# Nanobody substitutions against LSm8

The target is U6 snRNA-associated Sm-like protein LSm8: MSQLMSYVDRRVSVIMNDGRLVVGTLRGLDQMTNIIMQACQERIFSEDDGVEVVNLGLYLIRGDNIAVVGLIDEEADKELDLDALRGEPLTPLTH

The starting nanobody, numbered sequentially along its chain: QVQLQESGGGLVQAGGSLRLSCAAAGRLDTIDFLGWFRQAPGKEREFVGTMFEGMPDAYYADSVKGRFIISRDNAKNTVYLQMNSLKPEDTAVYYCAAATDEGSRSRDEEYWGQGTQVTVSS

Modelled complex:
């Protein structure tokens, strides 16, 4: 059921089926697991550059596009040096 | 490209009722979310409730469940917030907000109204 209900008003990371990573504050959800998030940012990894952060603000993610949702450890997240991180971008999930 | 206009705010006694309206205009075919937020002085803007497109029920913050009712008039492109059993802690500027879903490739696709003041006296 809705483990996500316990995440309301918490910062979460969402990996979408197309590989996008969105971080934001969970504010609401419905029975289909559509979610609305506030103060969102997309984090875009690349092998050559640091993580690009794109501010999205208020963002709706449809439930059938959600692959993973996890709570952000805000202490650890604040200590990340996003400019120094490198990684291969996630590939879209087709299943 | 989407314009949101709130109305209906004012001064009301505790225990009273007030109905807010949010009229939407513009490129409405790109909007999958309409909902209500509020901001009390010195506080962060907090979520109040929403009615997701195509869903029969609204979702509400715990602080307002059972007291606030969201409804929609699609013919007028208007969303309402019926506020009952008002308390002094409900005092805030109330904002209507709209967002597109993740299918939009445009960044920063959020829309806010100007806000309407609701003041609940004890």
């Amino acid at each position: 059921m809705s483990q996500l209900m316990s995440y309301v008003d918490r910062r979460v990371s969402v990996i979408m089926n197309d590989g996008r990573l969105v971080v934001g504050t969970l504010r609401g959800l419905d029975q289909m697991t559509n979610i609305i998030m506030q103060a969102c940012q997309e984090r875009i990894f690349s092998e050559d550059d640091g993580v690009e952060v794109v501010n999205l603000g208020l963002y709706l993610i449809r439930g059938d596009n959600i692959a993973v949702v996890g709570l952000i450890d805000e202490e650890a997240d604040k200590e990340l040096d996003l400019d120094a991180l490198r990684g291969e971008p996630l590939t879209p999930l087709t299943h | 490209q989407v314009q949101l206009q709130e109305s209906g705010g004012g001064l009301v006694q505790a225990g009273g009722s007030l109905r807010l309206s949010c009229a939407a205009a513009g490129r409405l075919d790109t909007i999958d979310f309409l909902g209500w937020f509020r901001q009390a002085p010195g506080k962060e803007r907090e979520f109040v409730g929403t009615m997701f497109e195509g869903m029969p029920d609204a979702y509400y913050a715990d602080s307002v469940k059972g007291r606030f009712i969201i409804s929609r008039d699609n013919a007028k492109n208007t969303v309402y917030l019926q506020m009952n059993s008002l308390k002094p802690e409900d005092t805030a500027v109330y904002y209507c907000a709209a967002a597109t879903d993740e299918g939009s490739r445009s960044r920063d696709e959020e829309y806010w109204g100007q806000g309407t003041q609701v003041t609940v006296s004890s």

Every structure here is a computational estimate, as is every gain, loss or neutral effect; none is measured.

## Glu109 to Thr

Glu109 to Thr, in CDR3, scores above the starting design. The glutamate has no stable partner, and threonine only grazes target Tyr59. In CDR2, the binder's own Tyr59 gains a hydrogen bond to the backbone of target Leu29. The benefit may therefore be indirect, through better seating of the binder. This variant becomes the template.

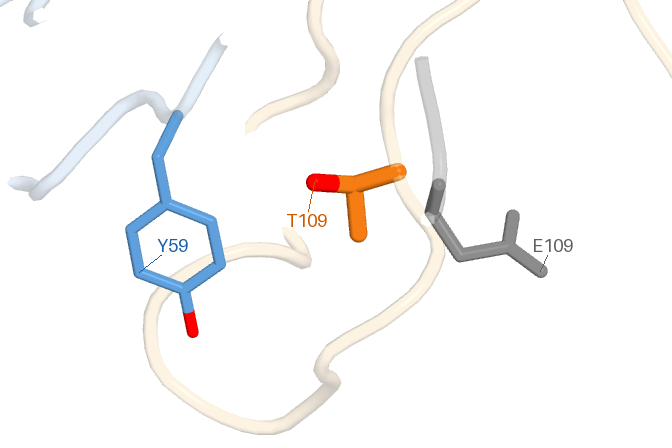
Glu109 to Thr near target Tyr59, with the old side chain gray, the new one orange and target residues blue. Here and below, any dashes link polar atoms that lie close in one sampled model; the discussion ignores those that don't recur across predictions.

## Arg107 to Phe

Computed binding goes down with Arg107 to Phe in CDR3. Arginine forms a salt bridge with target Glu42 and lies against Val54 and Leu56. Phenylalanine loses these contacts and only brushes target Tyr59. The site seems to suit a long, flexible side chain with a positive tip, so the template keeps arginine.

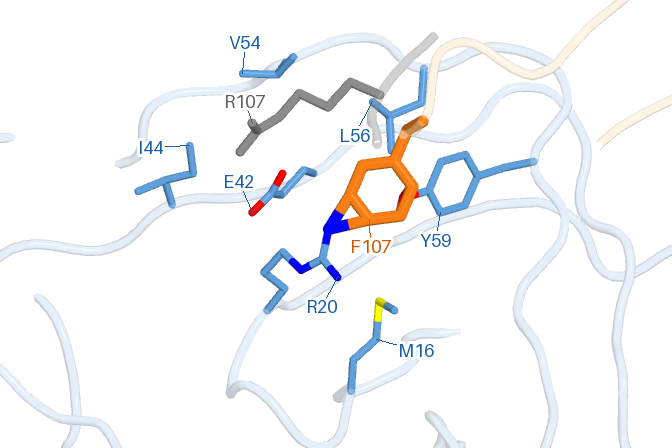
Arg107 to Phe, with target Glu42, Val54, Leu56 and Tyr59.

## Met55 to Ser and Asp101 to Tyr

Together, Met55 to Ser in CDR2 and Asp101 to Tyr in CDR3 are predicted to be tolerated, without gain. Serine gives up most of methionine's contact with target Asp30 and Gln31. Tyr101 trades a salt bridge with target Arg62 for a hydrogen bond to Asn34 and broader packing over Asn34, Leu60, Ile61 and Arg62. Gains and losses may cancel. Neither substitution is adopted.

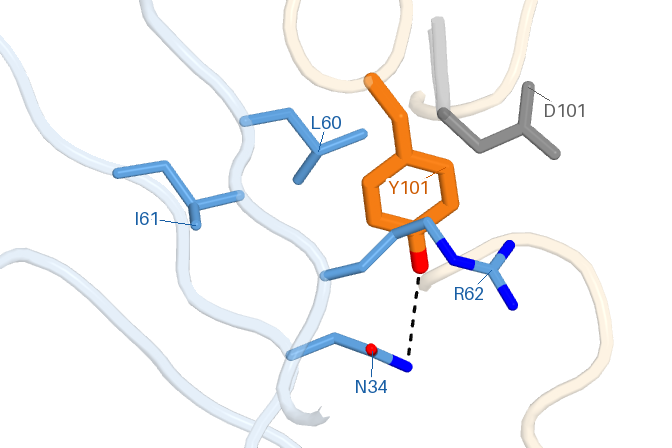
Asp101 to Tyr, with target Asn34, Leu60, Ile61 and Arg62.

## Ala99 to Val

Ala99 to Val, in CDR3, scores level with the template. Alanine skims target Ile36 and Leu60, whereas valine packs against Leu58. Binder Phe33 loses its own contact with Leu58, so hydrophobic packing appears to be redistributed rather than increased. Alanine stays.

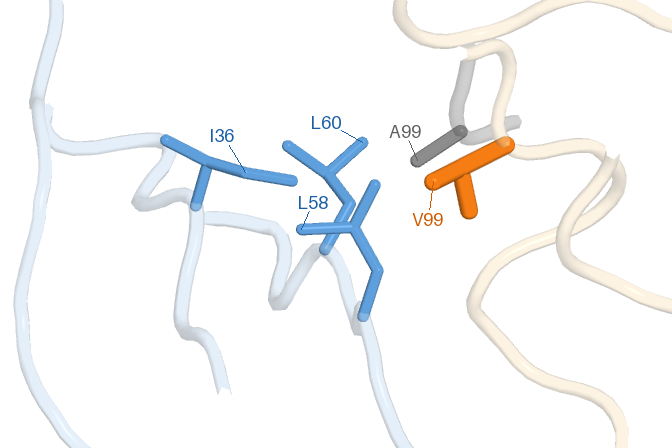
Ala99 to Val, with target Ile36, Leu58 and Leu60.

## Met55 to Ser

On its own, Met55 to Ser leaves computed binding essentially unchanged, and the template stands. The short serine only grazes target Asp30, so methionine's packing against polar Asp30 and Gln31 seems to contribute little. By inference, Asp101 to Tyr was also roughly neutral in the earlier pair.

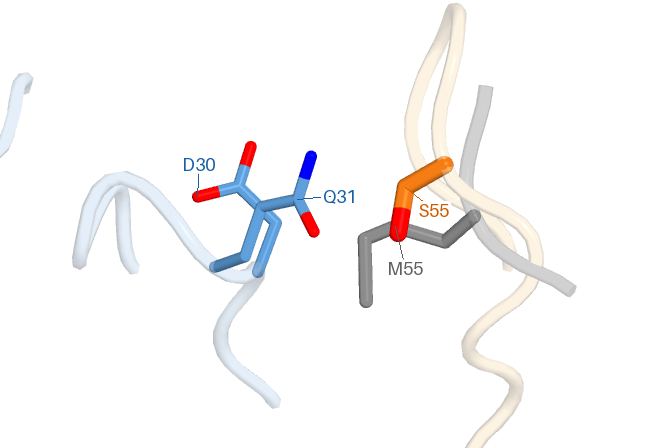
Met55 to Ser, with target Asp30 and Gln31.

## Phe33 to Val, Asp101 to Tyr and Gly103 to Asp

Combining Phe33 to Val in CDR1 with Asp101 to Tyr and Gly103 to Asp in CDR3 gives a variant that scores far above the template and replaces it. Val33 keeps contact with target Ile36 but exchanges Leu58 for Leu60. Tyr101 again spreads from target Asn34 to Arg62, while position 103 has no steady partner before or after. Binder Thr50 gains a hydrogen bond to the backbone of target Arg27.

Perhaps the smaller residue at 33 lets the surfaces fit more closely. Tyr101 brought no evident gain earlier, but it may cooperate with the other substitutions, so none can take sole credit.

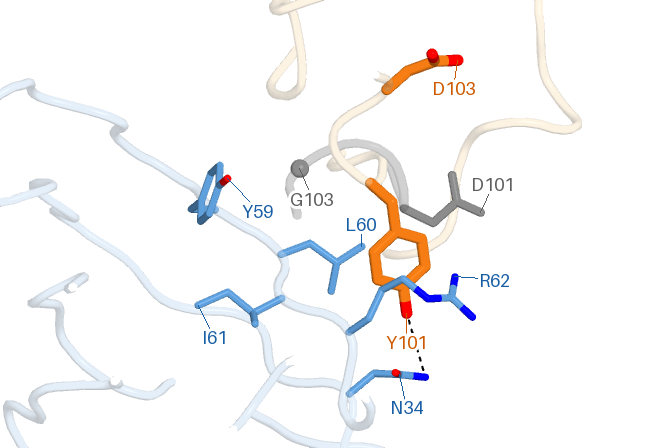
Asp101 to Tyr and Gly103 to Asp, with target Asn34, Tyr59, Leu60, Ile61 and Arg62.

## Met55 to Ser on the Val33, Tyr101, Asp103 template

Met55 to Ser is again predicted to be tolerated, with no advantage, and is not adopted. Serine now has no lasting contact with the target, which reinforces the inference that methionine's contacts with target Asp30 and Gln31 are dispensable.

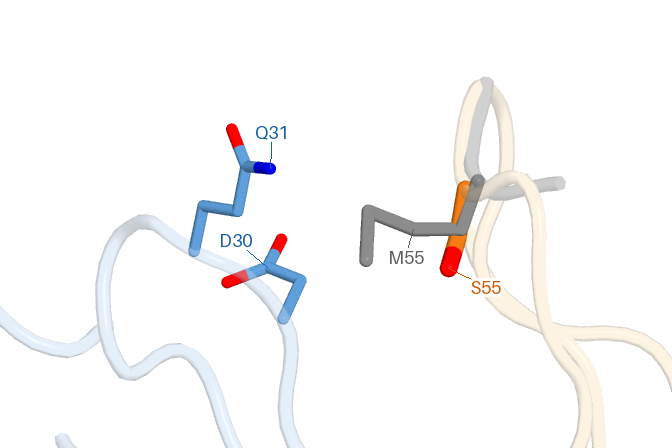
Met55 to Ser beside target Asp30 and Gln31.

## Thr100 to Phe, Tyr101 to Met and Glu102 to Trp

Computed binding goes down sharply when CDR3 takes Thr100 to Phe, Tyr101 to Met and Glu102 to Trp. Phe100, like threonine, only skims target Leu60. Met101 retains some packing but loses Ile61 and the hydrogen bond to Asn34 on the target. Trp102 forfeits a salt bridge with target Arg20 and a hydrogen bond to target Tyr59, and makes only light contact instead. Hydrophobic bulk seems a poor exchange for these polar pairings, though the individual costs are unknown. The variant is dropped.

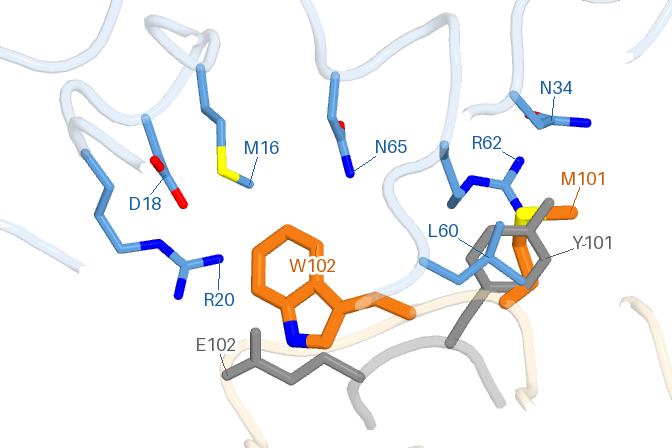
Tyr101 to Met and Glu102 to Trp, with target Arg20, Asn34, Leu60 and Arg62.

## Asp32 to Trp, Ala99 to Phe and Tyr101 to Trp

Asp32 to Trp in CDR1, with Ala99 to Phe and Tyr101 to Trp in CDR3, is predicted to be severely damaging. All the new rings reach target Leu60, as their predecessors did, but Trp101 lacks tyrosine's hydrogen bond to Asn34. The binder shifts, parting its Val33 from target Ile36, its Phe37 from Gln38 and its Thr50 from the Arg27 backbone. Crowding around Leu60 is a plausible cause. The template is retained.

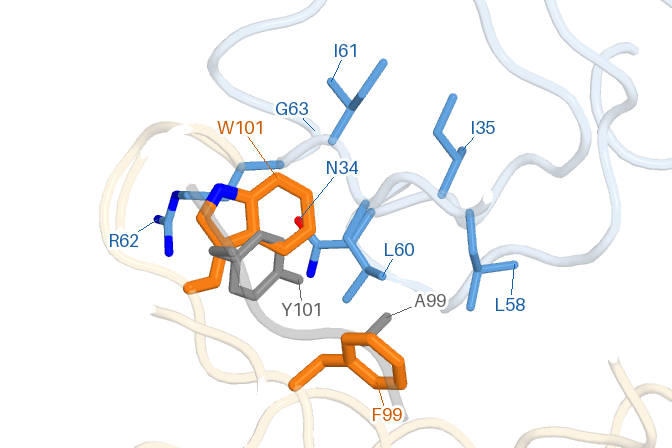
Tyr101 to Trp and Ala99 to Phe, with target Asn34, Leu58, Leu60, Ile61 and Arg62.

## Thr50 to Arg and Tyr59 to Trp

The CDR2 pair Thr50 to Arg and Tyr59 to Trp scores far below the template and is discarded. No reliable binding arrangement emerges, so only the old contacts can guide us. Thr50 hydrogen-bonds to the backbone of target Arg27. Binder Tyr59 bonds to the Leu29 backbone while covering target Met5, Val8 and the strand from Arg27 to Leu29. Larger residues may not fit here, and arginine would also bring positive charge near Arg27.

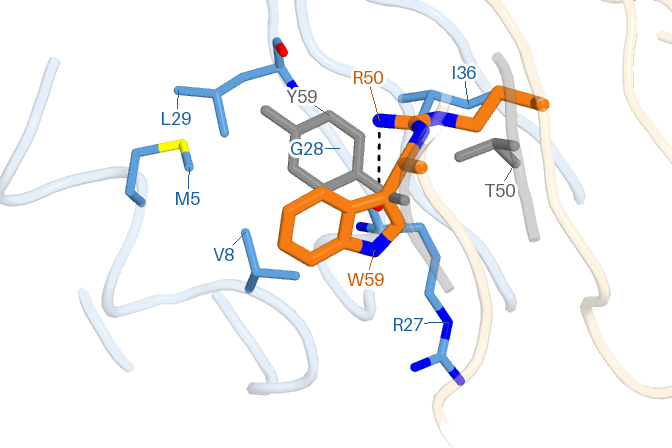
Binder Tyr59 to Trp and Thr50 to Arg, with target Met5, Val8, Arg27, Gly28 and Leu29.

## Phe52 to Leu, Tyr101 to Met and Glu110 to Leu

With Phe52 to Leu in CDR2, plus Tyr101 to Met and Glu110 to Leu in CDR3, computed binding goes down steeply. The placement of this variant is too uncertain to read contacts from. In the template, Phe52 nestles against target Gly28 to Asp30, Asn34 to Ile36, and Leu60. Tyr101 hydrogen-bonds to target Asn34, and Glu110 to the Leu58 backbone. Leucine has less surface than phenylalanine, and the other replacements remove polar groups, so several anchors may weaken at once. Nothing is carried forward.

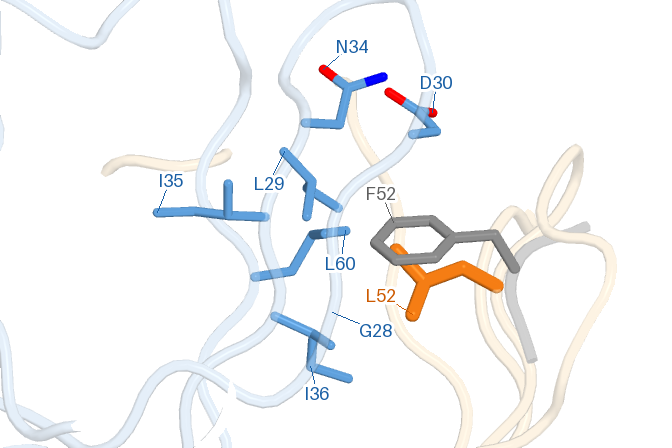
Phe52 to Leu, with target Gly28, Leu29, Asp30, Asn34, Ile35, Ile36 and Leu60.

## Gly54 to Ser and Glu102 to Asp

Gly54 to Ser in CDR2 and Glu102 to Asp in CDR3 are jointly predicted to be advantageous, and both enter the template. Ser54 hydrogen-bonds to target Asp30, where glycine had no steady contact. The shorter Asp102 preserves the salt bridge with target Arg20 and the hydrogen bond to target Tyr59, and now packs against that tyrosine. Binder Asp103 also finds a salt bridge with target Arg62. Closer polar matching probably helps, although either substitution could be responsible.

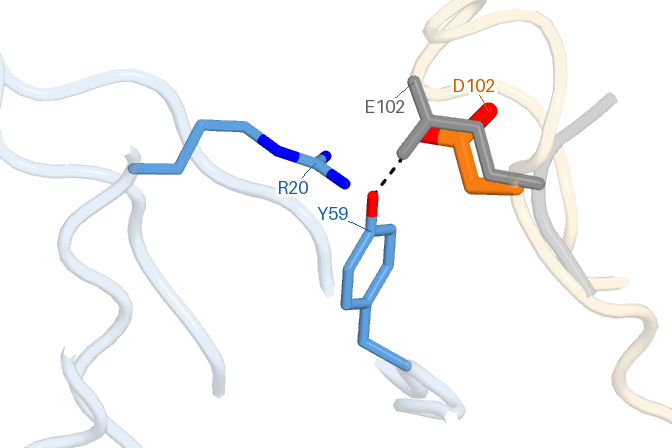
Glu102 to Asp, with target Arg20 and Tyr59.

## Phe52 to Tyr

Phe52 to Tyr, in CDR2, scores far below the template. Tyrosine gains hydrogen bonds to the target backbone at Asn34, Ile35 and Ile36, but loses packing against Gly28 and Leu60. Binder Ser54 also loses its bond to target Asp30. Accommodating the hydroxyl probably displaces a snugly fitted ring, which shows that extra hydrogen bonds need not improve a design. Phenylalanine stays.

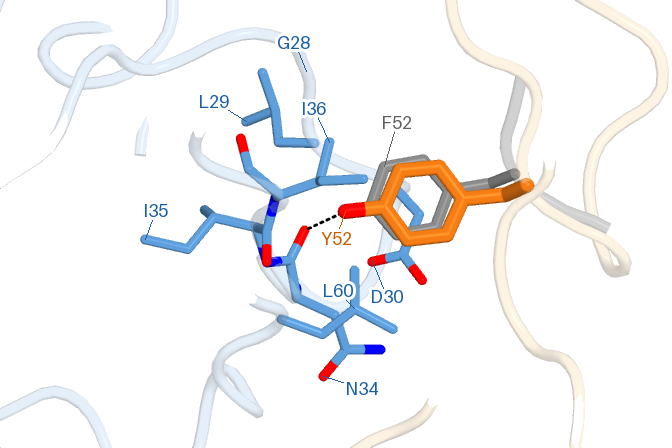
Phe52 to Tyr, with target Gly28, Asp30, Asn34, Ile35, Ile36 and Leu60.

## Asp103 to Glu

Computed binding holds steady with Asp103 to Glu in CDR3. Both acids form a salt bridge with target Arg62, whose flexible side chain can presumably meet either length. The template keeps aspartate.

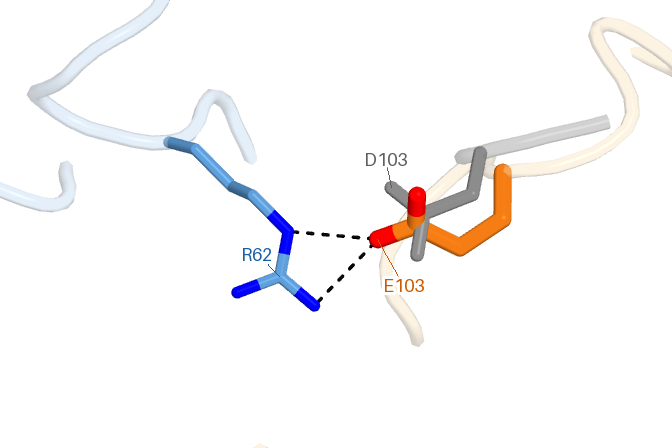
Asp103 to Glu, with target Arg62.

## Ala99 to Val and Asp108 to Asn

The CDR3 substitutions Ala99 to Val and Asp108 to Asn score about the same as the template. Val99 keeps target Leu58 and swaps Leu60 for Ile36. Unlike the unengaged aspartate, Asn108 packs against target Tyr59 and Leu60 and hydrogen-bonds to the Leu60 backbone. However, binder Val33 and Phe52 lose Leu60, and Tyr101 loses its bond to target Asn34. These changes seem to balance, and neither substitution is kept.

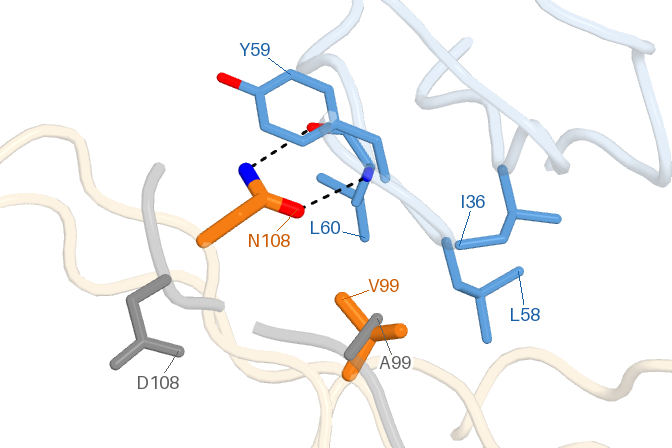
Ala99 to Val and Asp108 to Asn, with target Ile36, Leu58, Tyr59 and Leu60.

## Arg105 to Glu

Arg105 to Glu, in CDR3, is predicted to be tolerated but brings no gain. Arginine makes a salt bridge and a backbone hydrogen bond with target Asp18, yet sits near the like-charged Arg20. Glutamate has no steady target contact, so attraction and repulsion may vanish together. The template is unchanged.

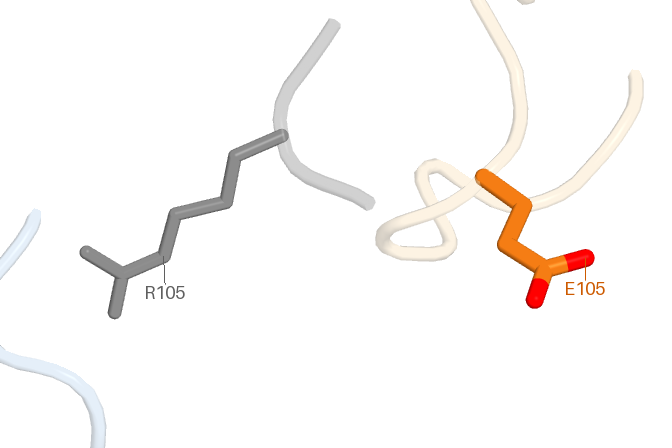
Arg105 to Glu, with the old binder laid onto the new pose and no target residue close enough to draw.

## The resulting design

The best design carries Phe33 to Val, Gly54 to Ser, Asp101 to Tyr, Glu102 to Asp, Gly103 to Asp and Glu109 to Thr. It scores far above the start, with a confidently predicted interface.

Its sequence is: QVQLQESGGGLVQAGGSLRLSCAAAGRLDTIDVLGWFRQAPGKEREFVGTMFESMPDAYYADSVKGRFIISRDNAKNTVYLQMNSLKPEDTAVYYCAAATYDDSRSRDTEYWGQGTQVTVSS

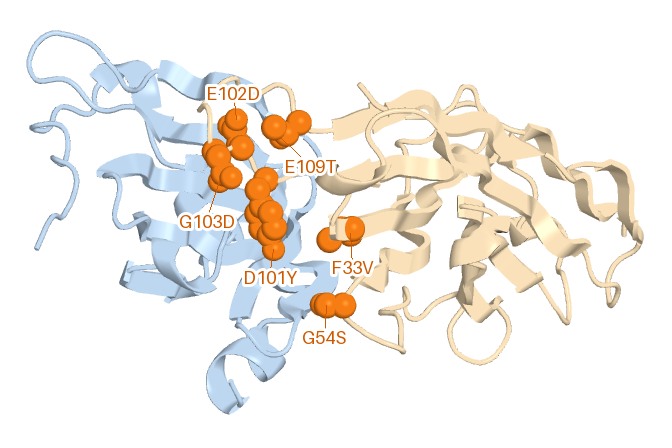
The final complex, with the target pale blue, the binder pale orange and side chains that differ from the start as orange spheres.

## What LSm8 asks of a binder

The predictions favor closely fitted hydrophobic packing around target Ile36, Leu58 and Leu60. Binder position 52 prefers phenylalanine to tyrosine, and compact residues at 33 and 99 suit the same patch. Tyr101 adds packing and a hydrogen bond to target Asn34.

Around this patch, the models favor matched polar groups. Binder Arg107 meets target Glu42, Asp102 meets Arg20, either acid at 103 meets Arg62, and Ser54 meets Asp30. Binder Thr50, Tyr59 and Glu110 hold the target backbone, although their importance is inferred only from combined substitutions. Positions 55 and 105 appear more permissive.

The predictions argue against crowding Leu60 with several large rings, enlarging binder positions 50 and 59 together, adding a hydroxyl to Phe52, or replacing the charged residues at 102 and 107 with aromatic ones.